A surface that mixes greasy side chains with charged ones asks two things of a binder: it must cover the nonpolar patches, and it must leave each nearby charge with either a partner or access to water. The site considered here, on a DUF3791 domain-containing protein from the FCB group of bacteria, is such a surface. Tyrosines, a valine and a phenylalanine lie among aspartates and glutamates, along helices and the loop that joins them.

The target sequence is: MTYEQLDFTTYCIGLLACRLGMNQRDVYDKLKESSILDDYIVKAYEVLHTFSSDYIADDLLGYMKEKGVIE

The starting design, an 88-residue minibinder, is: SKELEKIKKEVKKAAKNDPEEALEILLEYVEEFVEEIEEDDEDDEDEEEKKIYIEHFLKLAADVAKLKYDEKIFKLFRKIFPLLSKYL

Nothing here has been measured in the laboratory; all structures and binding effects are computational predictions.

The binder meets the target with its third and fourth helices. On helix 3, Ala62, Ala65 and Lys66 gather around target Phe51, and Tyr69 in the following loop reaches target Asp54, Tyr55 and Asp58. Helix 4 presents Phe74, Phe77, Arg78 and Phe81. Each candidate is made from the best design so far, called the template, and is compared with it.

E71K and S85Q, placed together in the starting design, shift predicted binding unfavorably. Both positions lie on helix 4 at the rim of the interface, where Glu71 grazes target Gly62 and Ser85 just reaches target Lys43. With one charge reversed and the other side chain lengthened, the candidate cannot be placed reliably on the target. Such faint original contacts do not explain the loss, and neither change is kept.

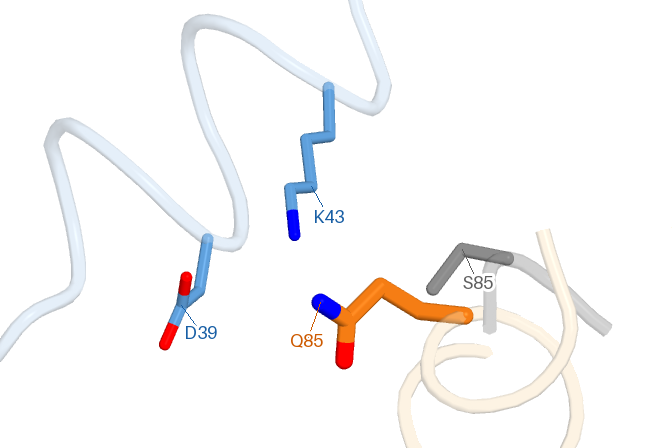
S85Q near target Asp39 and Lys43, with the old side chain in gray, the new one in orange and target residues in blue. These views use one predicted model apiece and draw its polar contacts as dashes; the text follows the consensus of the predictions, so the two can differ.

The modelled interaction between the target and the candidate carrying E71R and F81Y suffers. In the template, Glu71 only brushes target Gly62, while Phe81 on helix 4 rests against target Tyr40, Lys43 and Ala44. No dependable arrangement emerges for the candidate. Tyrosine adds a hydroxyl that may be costly to bury, but position 71 also turns positive again, so either change could be responsible. The starting design remains the template.

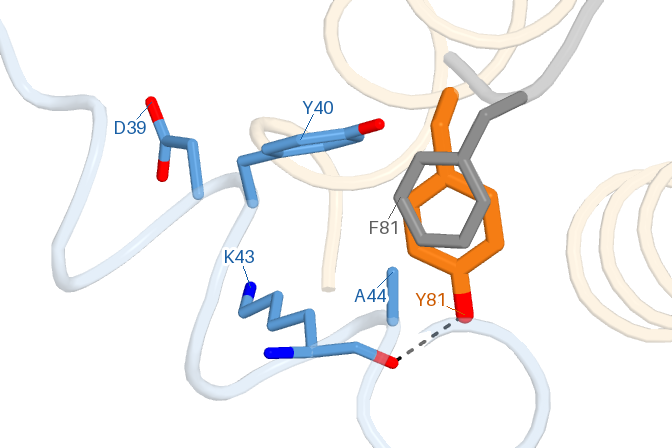
F81Y beside target Asp39, Tyr40, Lys43 and Ala44.

Next comes I52K, and the resulting binder is predicted to hold the target about as tightly as the template. Neither isoleucine nor lysine makes a lasting target contact from this position on helix 3, which probably explains why so large a chemical difference matters so little. Binder Arg78 gains some packing against target Asp59, without evident benefit, and the change is not carried forward.

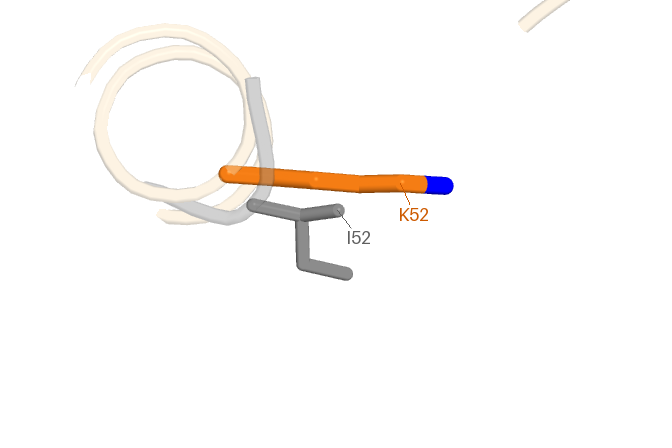
I52K, with no target residue near enough to be drawn.

In terms of predicted binding, P82L makes the binder far superior to the template. Pro82 on helix 4 has no steady partner, whereas leucine reaches target Tyr63. A branched hydrocarbon is well suited to covering a tyrosine ring, and leucine also restores the backbone NH that proline lacks, so a more regular helix may contribute. The gain comes despite losses elsewhere: binder Ala65 gives up its backbone hydrogen bond to target Tyr55, and binder Tyr69 and Phe77 no longer lean on target Asp58 and Tyr40, respectively. This candidate becomes the template.

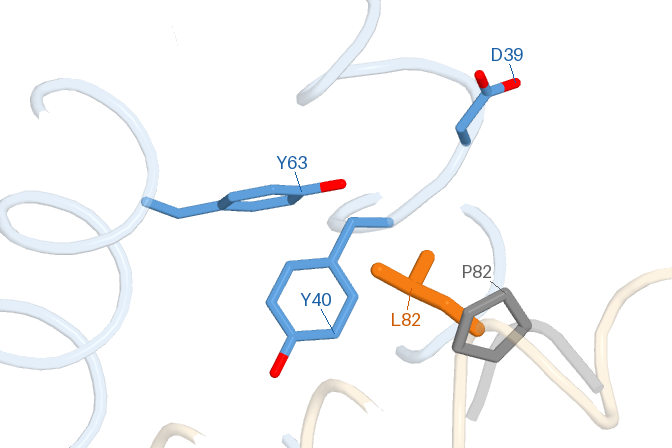
P82L with target Asp39, Tyr40 and Tyr63.

R78A, when placed in this template, shifts computed binding sharply for the worse. From helix 4, Arg78 lies against target Tyr40 and Tyr63, donates a hydrogen bond to the backbone of target Asp59, and forms salt bridges with target Asp59 and Glu66. Arginine suits this mixed patch because its long stem can lie along rings while its charged tip pairs with carboxylates. Alanine can do neither, which is the likely reason that the candidate finds no convincing placement. Arg78 stays.

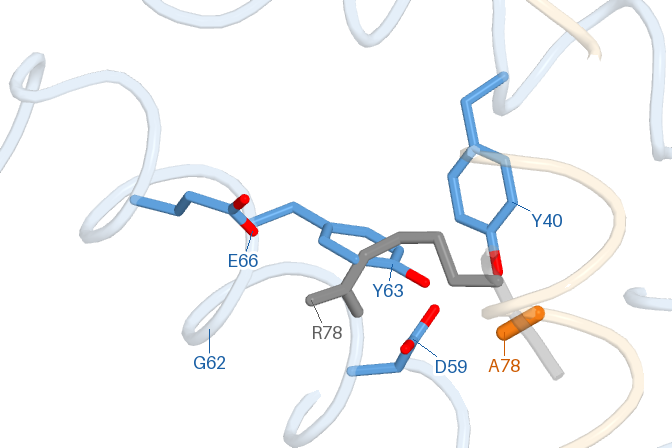
R78A among target Tyr40, Asp59, Gly62, Tyr63 and Glu66.

The predicted interaction suffers badly when F74W and R78Y are made together. Phe74 on helix 4 normally meets target Tyr55, Asp58 and Asp59, next to the salt bridges of binder Arg78, but the candidate has no well-defined bound position. Tyrosine cannot supply a positive charge, and tryptophan may crowd its neighbors. Given the alanine result, losing arginine could be explanation enough, so the effect of tryptophan stays unknown. Both changes are dropped.

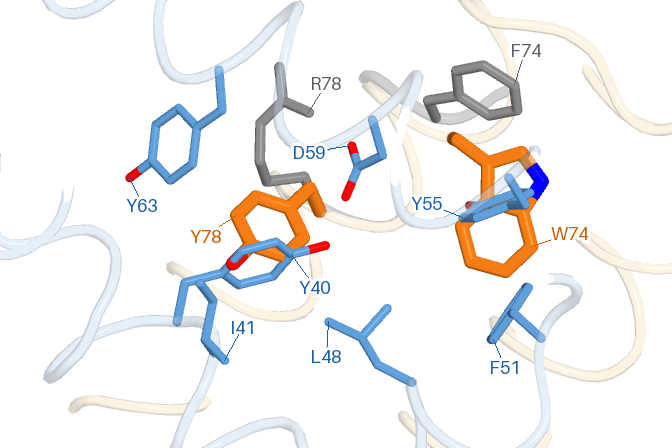
R78Y and F74W laid onto the earlier design's pose, with target residues including Tyr40, Phe51, Tyr55, Asp59 and Tyr63.

With K66Y, the result is expected to be a much looser binder than the template. Lys66 on helix 3 runs alongside target Thr50 and Phe51 and hydrogen-bonds to both the side chain and the backbone of that threonine. Tyrosine retains only the contact with Phe51. A flexible chain ending in an amino group seems to serve the threonine's oxygens better than a rigid ring does, and a new contact between binder Phe77 and target Leu48 fails to compensate. The template keeps its lysine.

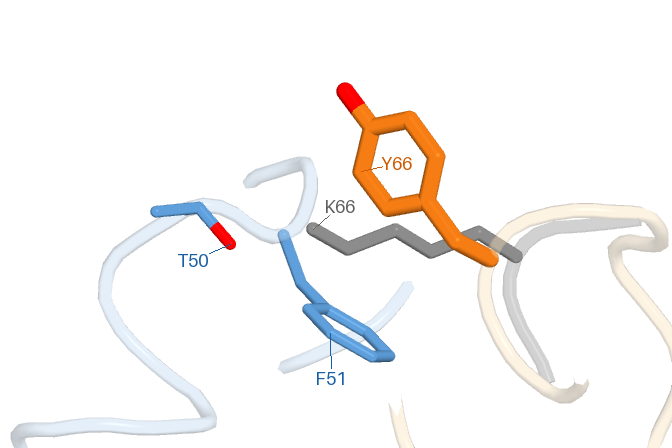
K66Y next to target Thr50 and Phe51.

As modelled, L82I with S85T makes the binder far inferior to the template. These helix 4 changes look conservative: isoleucine still meets target Tyr63, and threonine skims target Lys43 as serine does. Elsewhere, binder Lys66 loses its hydrogen bond to the backbone of target Thr50, while binder Phe77 and Arg78 gain packing against target Leu48 and Asp59, respectively. Both new residues branch at the beta carbon, which helices tend to disfavor, but the contacts do not clearly account for so large a loss. Neither is kept.

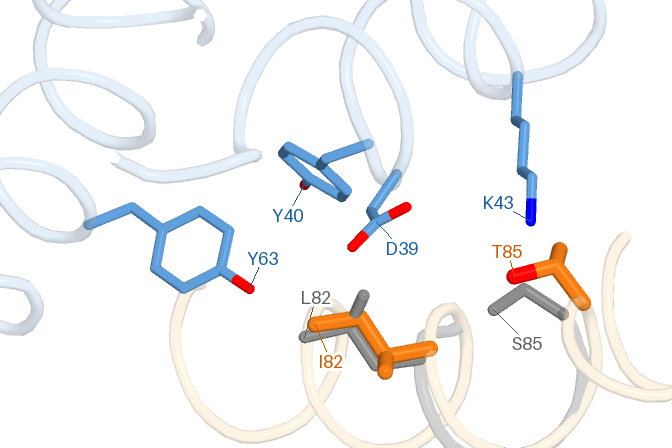
L82I and S85T with target Asp39, Tyr40, Lys43 and Tyr63.

Placing L58I in the template shifts predicted binding favorably. Leu58 on helix 3 makes no consistent contact, but isoleucine settles against target Val47. The two side chains are isomers, so the benefit presumably comes from shape, with the relocated branch bringing hydrocarbon within reach of the valine. Beta branching in a helix therefore has to be judged position by position. Ile58 joins Leu82 in the template.

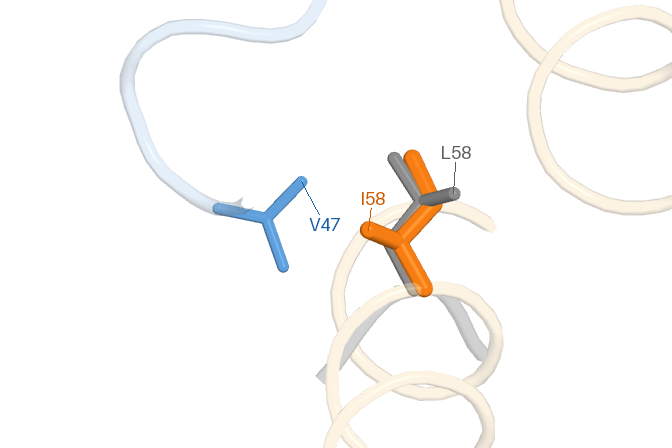
L58I beside target Val47.

The computed interaction between the target and the F57L candidate is essentially unaffected. Although position 57 adjoins Ile58 on helix 3, neither phenylalanine nor leucine engages the target steadily from there. Successive helical residues point about 100 degrees apart, so sequence neighbors can have quite different roles. The template is unchanged.

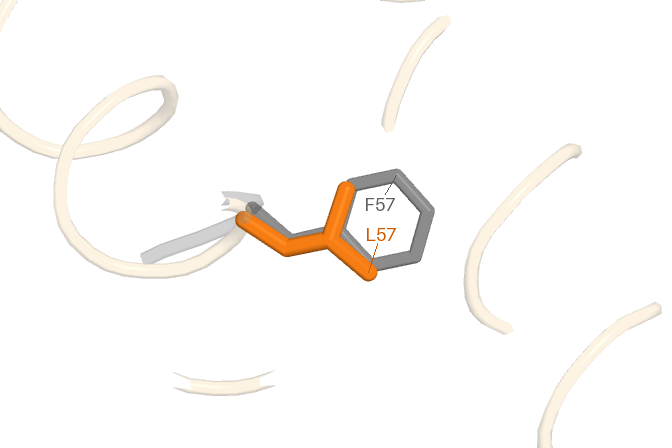
F57L, which has no target residue close enough to show.

The next change is R78M, and it yields a far looser predicted binder than the template. The candidate has no trustworthy bound arrangement. Methionine is long and flexible and could in principle cover target Tyr40 and Tyr63 as arginine does, but it cannot replace the backbone hydrogen bond or the salt bridges to target Asp59 and Glu66. Together with the earlier replacements, this suggests that bulk is insufficient here and that the charged, hydrogen-bonding tip matters. Arg78 is retained.

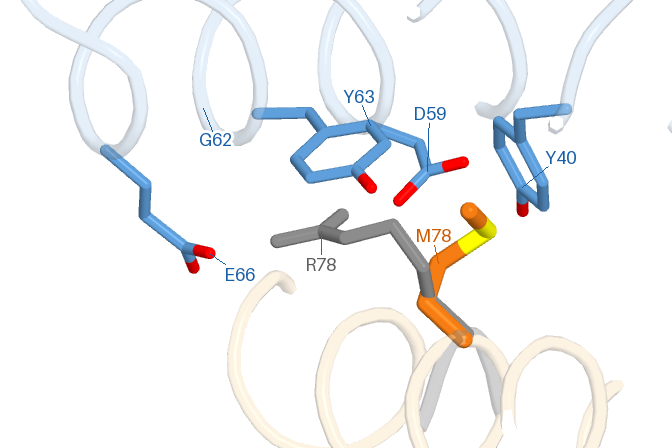
R78M laid onto the earlier design's pose, among target Tyr40, Asp59, Gly62, Tyr63 and Glu66.

For binding the target, K59W with F74I is predicted to make the binder superior to the template. Lys59 on helix 3 has no regular partner, whereas tryptophan spreads across target Glu46, Val47 and Thr50. On helix 4, isoleucine preserves the contacts of Phe74 with target Tyr55 and Asp59 but lets go of Asp58, and binder Phe77 now also meets target Phe51. The surface newly covered by the broad indole is a plausible source of the gain, although neither change is tested alone. Both enter the template.

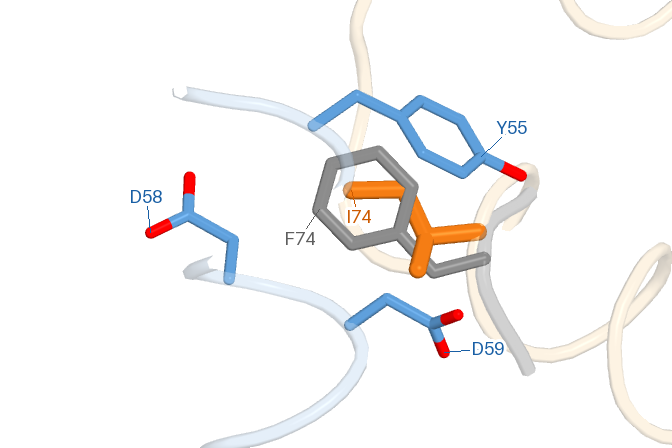
F74I with target Tyr55, Asp58 and Asp59.

A62V and F77W, introduced together, shift modelled binding unfavorably. On helix 3, valine adds target Val47 to the contact that Ala62 makes with target Phe51, and on helix 4, tryptophan touches those same residues, as Phe77 does. However, binder Trp59 loses target Thr50, and binder Leu82 loses a contact it has by now formed with target Tyr40. Extra bulk in the middle of the interface may be prying its ends away. The template stands.

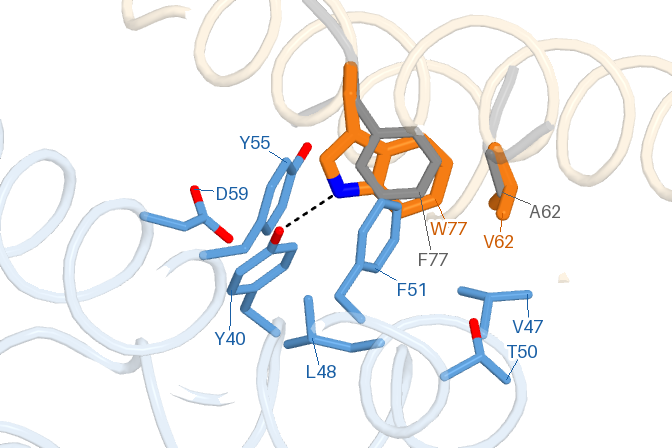
F77W and A62V with target residues including Tyr40, Val47, Thr50 and Phe51.

The predicted interaction suffers severely in the candidate with A62M and F77K. In the template, both positions face target Phe51, and Phe77 also covers target Val47; after the changes, no reliable complex emerges. Methionine may be too large for the space that alanine occupies, and lysine would bring a charge onto a nonpolar patch. The two effects cannot be separated, and both changes are discarded.

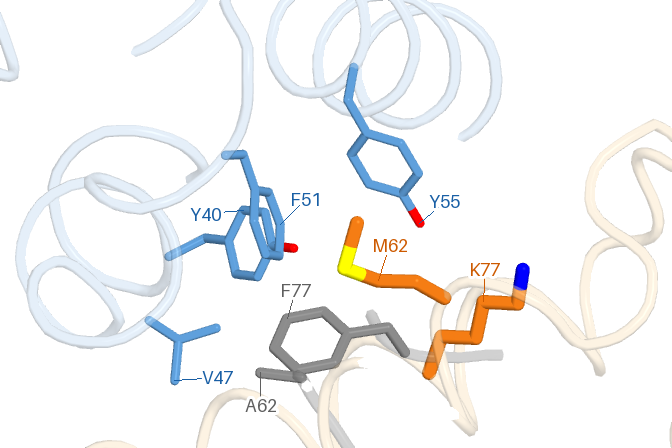
F77K and A62M near target Tyr40, Val47, Phe51 and Tyr55.

When F77S is evaluated alone, the binder is computed to be about as tight as the template. Serine gives up the ring's contacts with target Val47 and Phe51 and instead hydrogen-bonds to target Tyr55. Meanwhile, binder Phe81 leaves target Tyr40, Lys43 and Ala44 for Leu48 and Phe51, perhaps filling part of the vacancy. Losing the ring at position 77 is thus unlikely to be the whole explanation for the previous candidate. The template keeps Phe77.

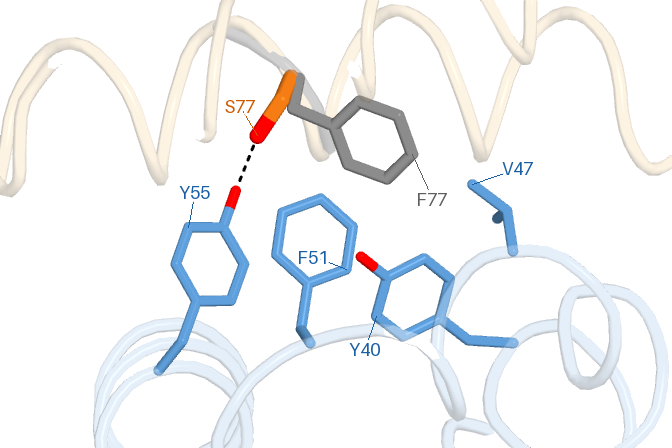
F77S with target Tyr40, Val47, Phe51 and Tyr55.

In expected binding, F81R leaves the binder far inferior to the template. Phe81 on helix 4 sits against target Tyr40, Lys43, Ala44 and Val47, and the arginine candidate cannot be positioned with any confidence. This patch is largely nonpolar and its lysine is positive, so arginine would probably shed water without gaining a close acidic partner. The side chain that suits position 78 appears ill matched just one helical turn away, and Phe81 stays.

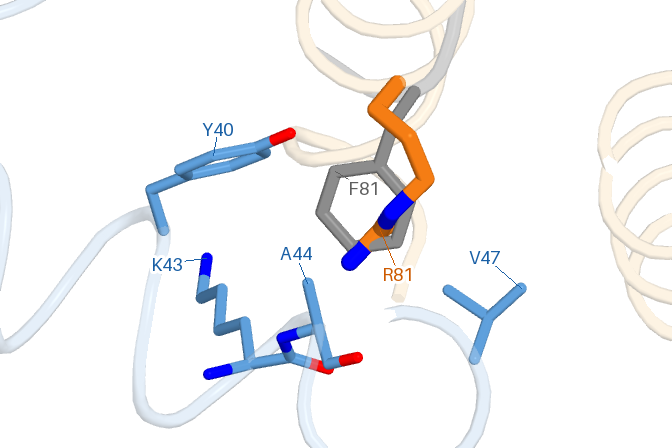
F81R laid onto the earlier design's pose, beside target Tyr40, Lys43, Ala44 and Val47.

Y69L, when placed in the template, leaves predicted binding about where it was. From the binder's loop, Tyr69 contacts target Asp54 and Tyr55 and hydrogen-bonds to target Asp58 and the Asp54 backbone. Leucine keeps only the Tyr55 contact. The hydrogen bonds may bring little net benefit because water can satisfy the same groups, a reminder that a visible bond need not be a valuable one. The change is not adopted.

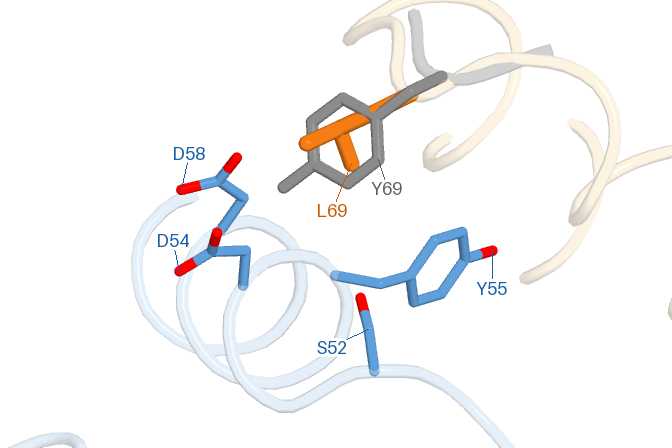
Y69L near target Ser52, Asp54, Tyr55 and Asp58.

The modelled interaction between the target and the I74V candidate is practically unaffected. Valine, one carbon smaller, still reaches target Tyr55 and Asp59 from helix 4, although binder Tyr69 no longer rests against target Asp54. The extra carbon seems to add little, and the template retains Ile74.

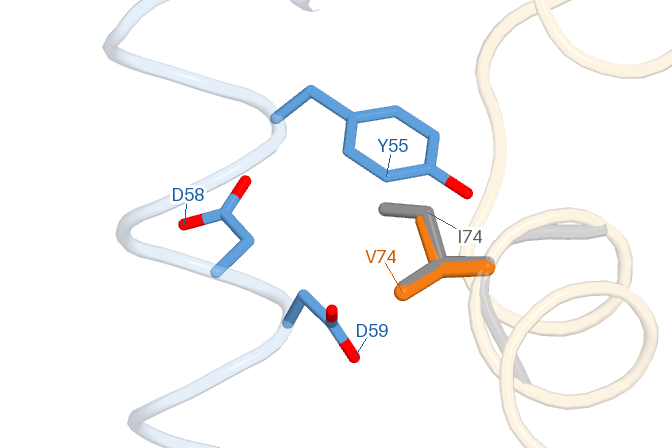
I74V beside target Tyr55, Asp58 and Asp59.

The best design overall carries L58I, K59W, F74I and P82L. It is predicted to bind far better than the starting design, with a confidently modelled interface.

Its sequence is: SKELEKIKKEVKKAAKNDPEEALEILLEYVEEFVEEIEEDDEDDEDEEEKKIYIEHFIWLAADVAKLKYDEKIIKLFRKIFLLLSKYL

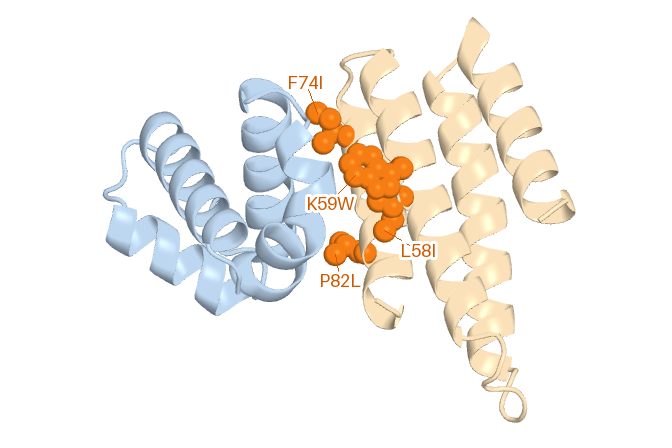
The whole final complex, with the target in pale blue, the binder in pale orange and the side chains that differ from the start as orange spheres.

For this target, the predictions favor a nonpolar face supported by well-placed polar anchors. Binder position 78 calls for arginine, which spans target Tyr40 and Tyr63 and pairs with target Asp59 and Glu66. Position 66 favors lysine, hydrogen-bonded to target Thr50. Among the nonpolar residues, the predictions favor Phe81 over the patch around target Ala44, Leu82 against target Tyr63, and Ile58 against target Val47. Trp59, lying across target Glu46, Val47 and Thr50, is favored in combination with isoleucine or valine at binder position 74. There is latitude at binder position 69, which accepts leucine, at 77, which accepts serine, and at 52 and 57, which lie off the interface.

The predictions argue most clearly against removing the charge at binder position 78, putting tyrosine at 66, or bringing a positive charge to 81. Paired changes give less certain warnings against enlarging Ala62, placing tryptophan or lysine at 77, making 71 positive, and introducing beta-branched residues at 82 and 85. In general, they favor extending nonpolar contact at the edges of the site while preserving the fit at its center and the polar partners of Lys66 and Arg78.